The starting design is a 92-residue helical minibinder that lays its fourth helix along its target, a HigA family addiction module antidote protein from Bacteroidales. Every structure and outcome here is a computational prediction, and none comes from a binding experiment.

Target sequence: MGNLGEPFIPTHPGEIVKEELEYRGISQKSFAKVVGVSYTMLNDILNGKRPMSTEFALLMEAAIGISADLLVNMQTRYNLQMARKDQKNIDRFEKLRNICASLL

Starting design: SKVRVVKRKVKDLIKSHKEYVKDNPLMVKVTEVLIENPDEVTEEEKALMKKLNDEELSYFLDFKDVFLLRLERLKRALAEAAAEAGGGGEEN

The predicted pose of the binder on its target:
């Protein structure tokens, strides 16, 4: 249990890419065209509405030099944190742990 | 300038993070070690990370990723500024 105060909200890796494009002054529309993905897909990922796949992370590494390993690790951490906070998952996993503990 | 903007973003991140963890001595210490040694994962950083619970570790790793990315952007902005100054000097 941490004493961090307000709830932690993990950083979606799309935000890292969005910040880099803003720093370079590259529009998302232009970037989507250059890298060959739909603008809607790019925008959704960069705004955290859609998970970043490993293939997309490799595309970001090739296009703008952000480590794909970093982006994949960030997405995994995001997914785990969001899933662990989901009440349906909390209830399901607690029931499973109780069942498995009784089998040992 | 790009340097000033990027530097401010690094400083603001550090300030916000330090305020968030101020009452957690372990988080304060591991943050200091990271900031003082940003180019490598020191043995002290590793040892302190092992003492963090899951929530603390997740928060620290999130901060670390963003901090190192913004620090790298700052390094690029500084290099670009130095190259522009050197190019201008050569023209003179």

On that helix, binder Asp62 hydrogen bonds to target Thr11, binder Asp65 pairs with target Arg77, and binder Leu69 rests against target Ile16 and Leu70. Farther along, the binder's Arg70, Arg73 and Arg76 face the target's acidic Glu19 and Glu20. The binder's first helix adds contacts with target Leu4 and Tyr23.

## Val21Ile

With Val21Ile, predicted affinity is much lower than for the starting design. Neither side chain at this first-helix position holds a contact with the target, yet binder Lys2, Val6 and Glu80 all lose touch with target Tyr23. The extra carbon may disturb how the binder's helices fit together.

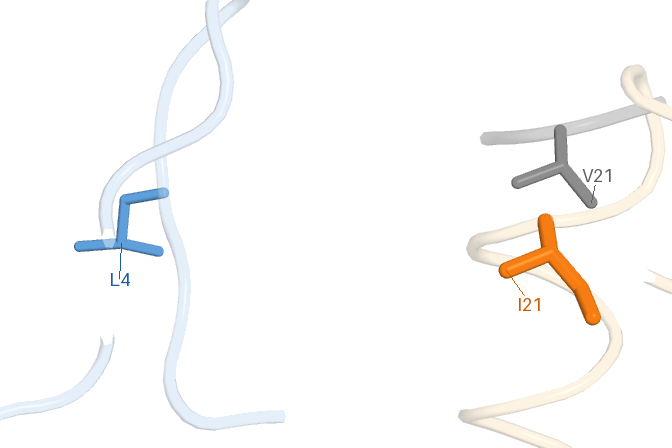
Val21Ile, with the old side chain in gray, the new one in orange and target Leu4 in blue. Only one of the repeated predictions is pictured each time, with dashes for its possible hydrogen bonds; the text follows the consensus of the predictions, so the two can differ.

## Asn53Arg

Asn53Arg sharply reduces predicted binding. This binder loop position has no lasting target contact in either form. Binder Arg73 stops packing against target Glu19, and binder Glu80 loses its hydrogen bond to target Tyr23, but the link to the substitution is unclear.

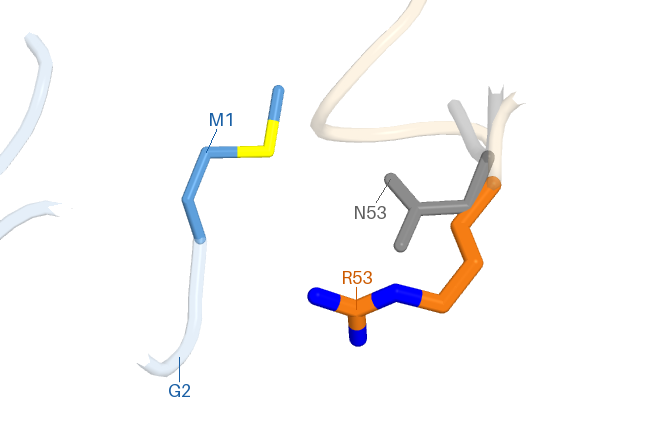
Asn53Arg, shown with target Met1 and Gly2.

## Asp65Trp

The Asp65Trp variant is expected to be a weaker binder. Tryptophan still lies against target Leu70 and Met74 and also reaches Asn73, but it cannot form the salt bridge to target Arg77. The added surface apparently fails to make up for the missing charge.

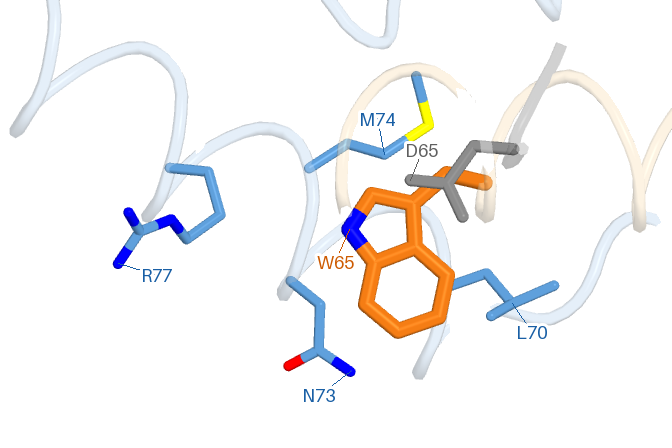
Asp65Trp among target Leu70, Asn73, Met74 and Arg77.

## Ser58Ala

Ser58Ala improves predicted binding, and this variant becomes the running best. Serine, early in the fourth helix, hydrogen bonds to target Gln81; alanine gives up that bond but stays in contact. Alanine favors helices more than serine does, which may outweigh the lost bond.

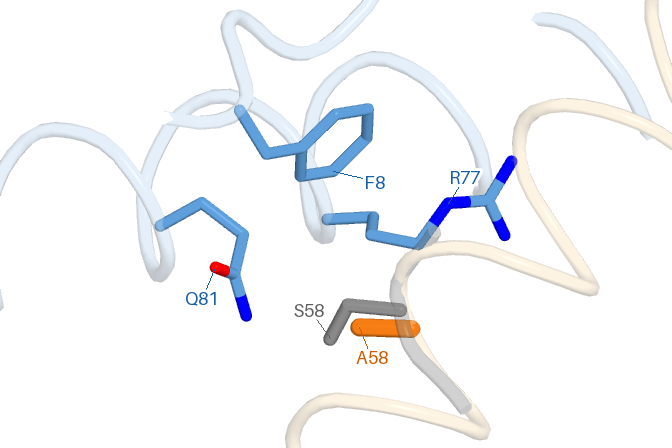
Ser58Ala with target Phe8, Arg77 and Gln81.

## Ala58Val + Asp62Thr

For Ala58Val + Asp62Thr, predicted affinity is far lower. The binder shifts on the target: Val58 leaves target Gln81, and Thr62 lacks the aspartate's contact with target Phe8 and its hydrogen bonds to Thr11. Both new side chains branch close to the backbone, which helices tend to disfavor, and either could contribute.

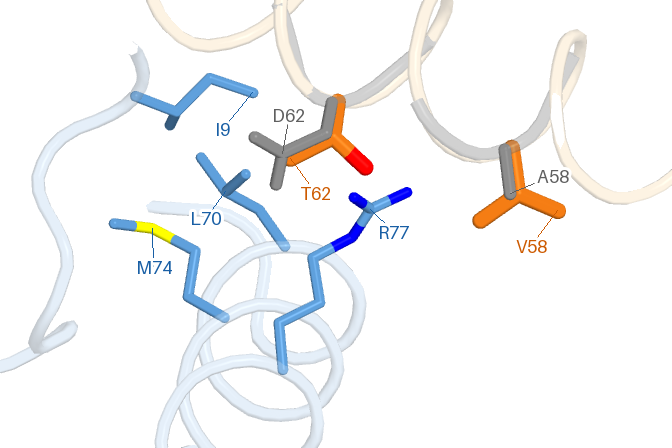
Ala58Val + Asp62Thr with target Ile9, Leu70, Met74 and Arg77, the old binder overlaid on the new pose.

## Lys9His

Lys9His leaves predicted binding essentially unchanged. Neither residue at this first-helix position engages the target consistently here, and the running best keeps lysine.

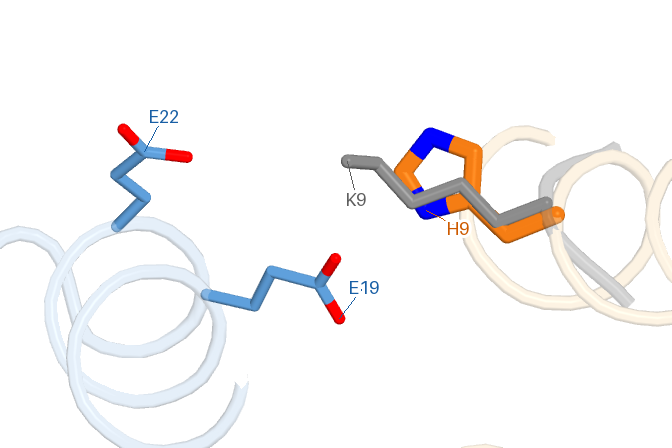
Lys9His, shown with target Glu19 and Glu22.

## Tyr20Phe + Asp65Ala

Tyr20Phe + Asp65Ala is expected to give a much weaker binder. Without its hydroxyl, binder residue 20 loses a hydrogen bond to the backbone of target Glu6, and it also leaves target Asn3. Binder Ala65 only grazes target Met74 and Arg77, with no salt bridge. This variant alone cannot separate the two effects.

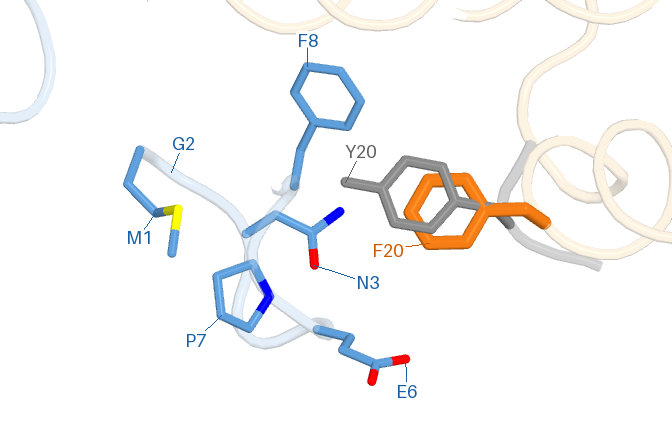
Tyr20Phe with the target's N-terminal stretch, including Asn3, Glu6 and Phe8.

## Tyr20Thr + Asp62Trp

Under Tyr20Thr + Asp62Trp, predicted binding is greatly reduced. The shorter Thr20 loses the bond to target Glu6. Binder Trp62 covers target Phe8, Pro10 and Thr11 and still hydrogen bonds to the threonine's side chain, but no longer to its backbone. Losing these backbone bonds may matter more than gaining surface.

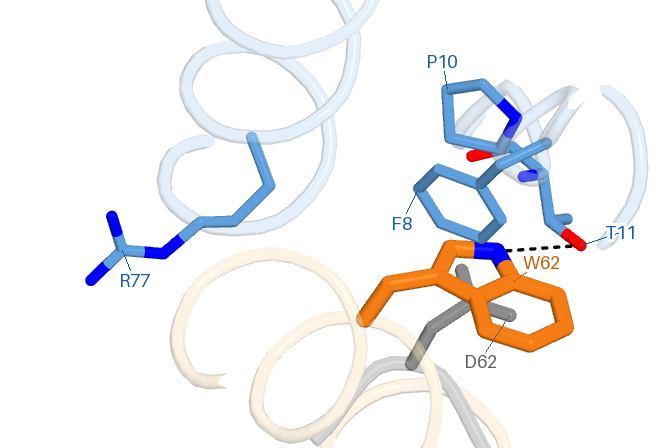
Asp62Trp with target Phe8, Pro10, Thr11 and Arg77.

## Arg76Tyr

Arg76Tyr lowers predicted affinity. The arginine forms a salt bridge with target Glu20 while sitting near the like-charged target Arg24. Tyrosine removes both interactions and merely brushes target Tyr23, suggesting that the attraction is worth more than the repulsion costs.

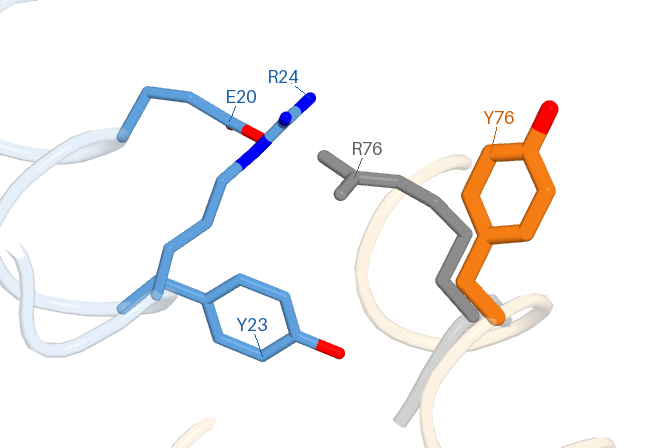
Arg76Tyr with target Glu20, Tyr23 and Arg24.

## Leu69Phe

With Leu69Phe, predicted affinity is higher, and the substitution joins Ser58Ala in the running best. Leucine touches target Ile16 and Leu70; phenylalanine keeps Ile16 and trades Leu70 for target Glu20 and Ile66. The broad ring probably fills this largely hydrophobic patch better.

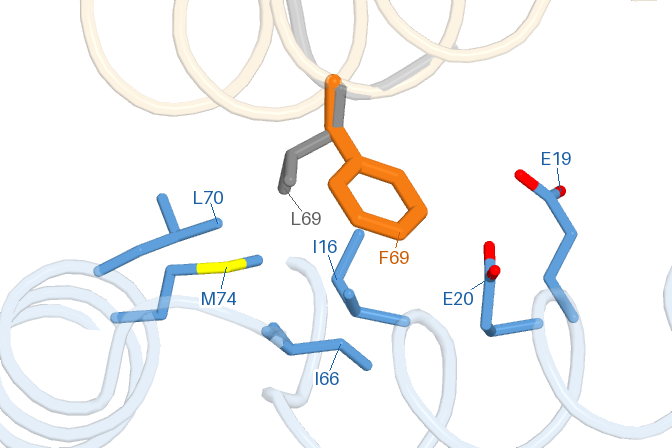
Leu69Phe amid target residues including Ile16, Glu20, Ile66 and Leu70.

## Tyr20Phe

On its own, Tyr20Phe leaves predicted binding about the same, and tyrosine stays. Contact with target Leu4 and hydrogen bonds to the backbone of target Glu6 and Phe8 disappear at little apparent cost. That points to Asp65Ala as the likelier cause of the drop in their earlier pairing, although the running best has since changed.

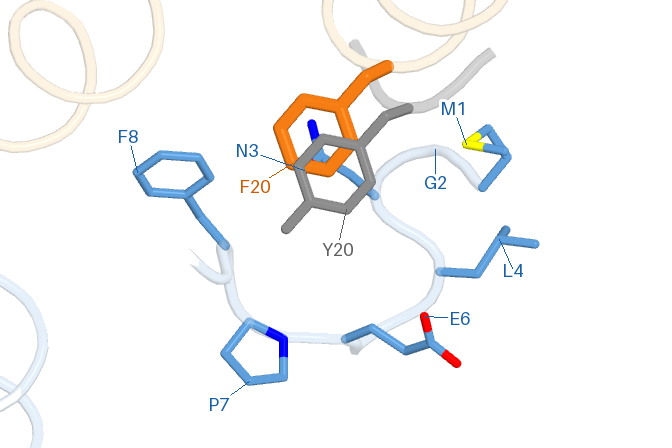
Tyr20Phe with target residues including Asn3, Leu4, Glu6 and Phe8.

## Ala58Asp + Ala77Phe

The Ala58Asp + Ala77Phe variant is expected to be a far weaker binder. Asp58 gains a salt bridge to target Arg84, and Phe77 settles against target Tyr23. Meanwhile, binder Lys2, Phe69 and Arg73 lose packing against target Tyr23, Glu20 and Glu19, respectively. The new contacts may come at the expense of the existing fit, though neither substitution is isolated.

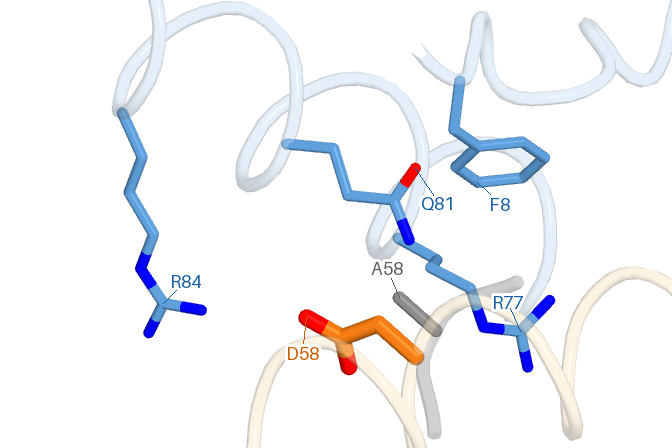
Ala58Asp with target Phe8, Arg77, Gln81 and Arg84.

## Leu61Trp + Arg73Val

Together, Leu61Trp + Arg73Val improve predicted binding, and both are carried forward. Trp61 lies against target Arg77 as leucine did, offering an aromatic face that can suit a positive charge. Val73 keeps contact with target Tyr23 but gives up salt bridges to target Glu19 and Glu20.

Elsewhere, binder Lys9 pairs with target Glu22, and target Tyr23 gains hydrogen bonds with binder Glu80 and the Ala77 backbone, while binder Phe69 leaves target Ile66. The benefit could come from either substitution or both.

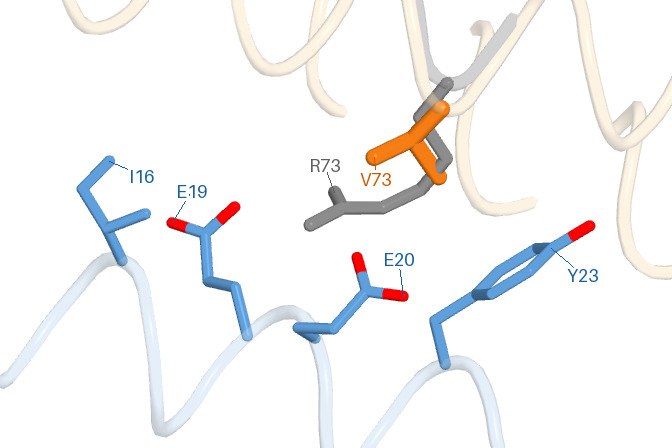
Arg73Val with target Ile16, Glu19, Glu20 and Tyr23.

## Met27Ile + Asn53Trp

Met27Ile + Asn53Trp brings a steep fall in predicted affinity. Beforehand, Met27 in the binder's second helix has no stable target contact, and Asn53 only skims target Met1. The variant cannot be placed reliably on the target, so contacts offer no explanation.

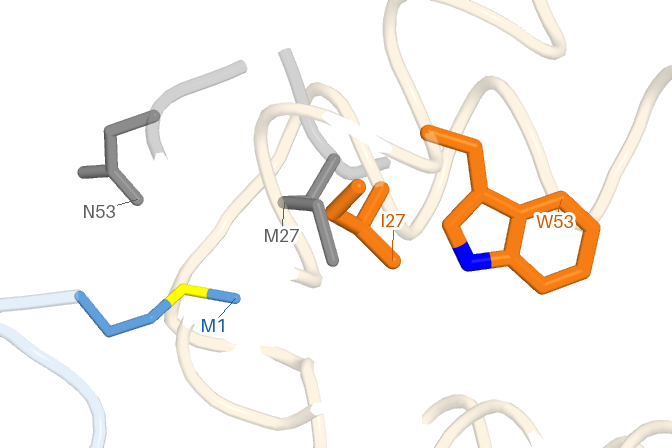
Met27Ile + Asn53Trp overlaid on the earlier design's pose, with target Met1.

## Tyr59Ala + Ala85Glu

After Tyr59Ala + Ala85Glu, predicted binding is about level, and neither is kept. Even alanine at binder position 59 maintains contact with target Phe8, so the tyrosine ring seems dispensable. Binder residue 85 does not engage the target in either form.

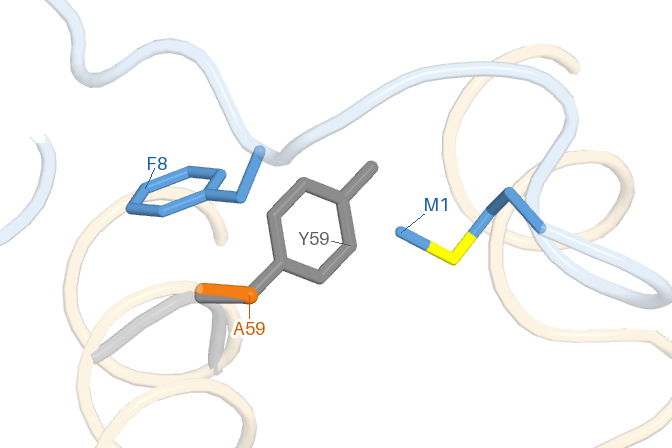
Tyr59Ala with target Met1 and Phe8.

## Tyr59Phe + Asp65Tyr

Tyr59Phe + Asp65Tyr strongly reduces predicted binding, and the modelled placement is too uncertain to read. Tyrosine lacks the charge that pairs Asp65 with target Arg77. Since binder position 59 appears tolerant, Asp65Tyr is the more plausible cause.

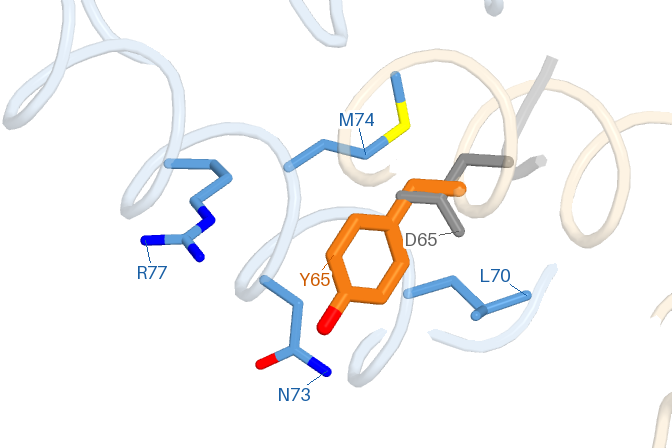
Asp65Tyr with target Leu70, Asn73, Met74 and Arg77.

## Phe69Met

Phe69Met is expected to make a weaker binder. Methionine keeps target Ile16 and reaches Ile66 and Leu70, but loses target Glu20. Like leucine, it is hydrophobic yet falls short of phenylalanine, so the ring's flat, rigid shape may be what matters.

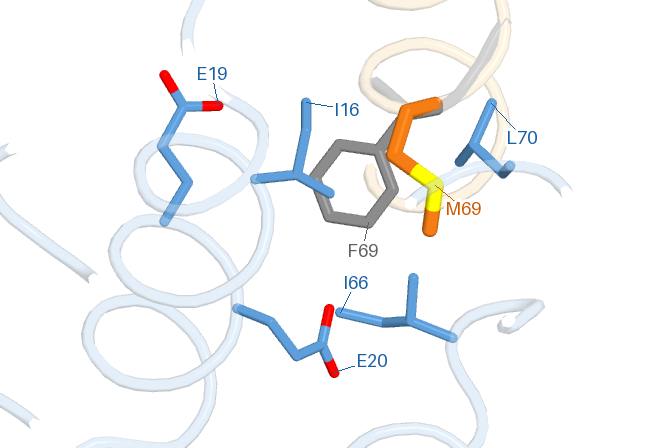
Phe69Met with target Ile16, Glu19, Glu20, Ile66 and Leu70.

## Lys9Asn + Tyr59Val

With Lys9Asn + Tyr59Val, predicted affinity holds roughly steady, and the running best stands. Asn9 loses the salt bridge to target Glu22, while Val59 preserves contact with target Phe8. Neither that bridge nor the tyrosine ring looks essential.

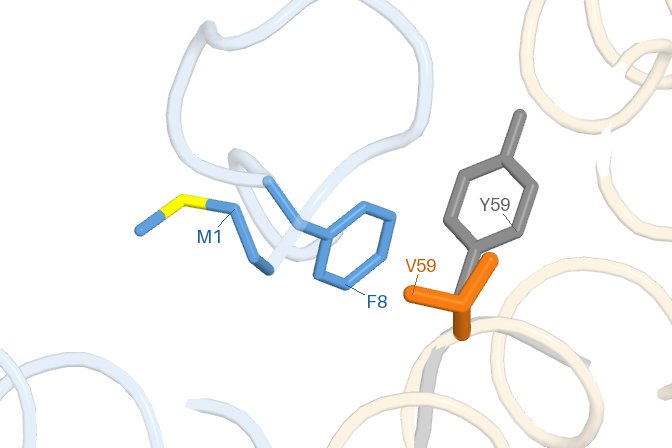
Tyr59Val with target Met1 and Phe8.

## The overall best design

The best design carries Ser58Ala + Leu61Trp + Leu69Phe + Arg73Val, all on the fourth helix. Its predicted affinity is far higher than that of the starting design, and its interface is modelled with confidence.

Final sequence: SKVRVVKRKVKDLIKSHKEYVKDNPLMVKVTEVLIENPDEVTEEEKALMKKLNDEELAYFWDFKDVFLFRLEVLKRALAEAAAEAGGGGEEN

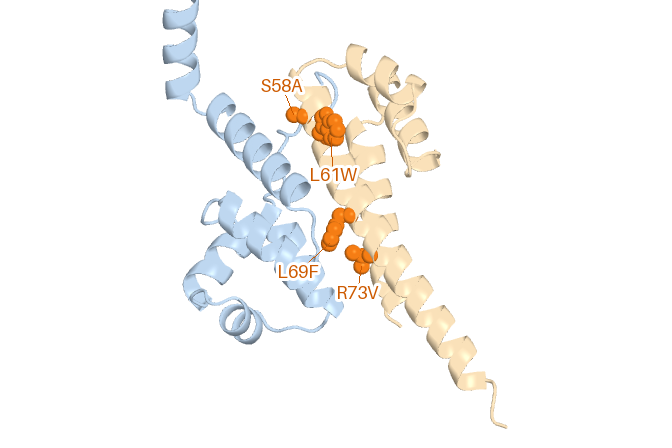
The final complex, with the target in pale blue, the binder in pale orange and side chains that differ from the start as orange spheres.

## What this target wants

The predictions favor a helix that combines well-placed charges with close packing. They favor aspartate at binder position 62, bonding to the side chain and backbone of target Thr11, although its replacements appear only alongside other substitutions. Single substitutions support aspartate at 65 for target Arg77, arginine at 76 for target Glu20, phenylalanine at 69 over target Ile16, and a small alanine at 58 beside target Gln81. Tryptophan at 61 and valine at 73, against target Arg77 and Tyr23, are favored as a pair.

Binder positions 9 and 59 tolerate varied side chains, and position 20 can do without its hydroxyl. The predictions argue against trading the charges at 65 or 76 for aromatic bulk, and for caution at binder positions 21 and 53, where a substitution can sharply reduce predicted binding without directly engaging the target.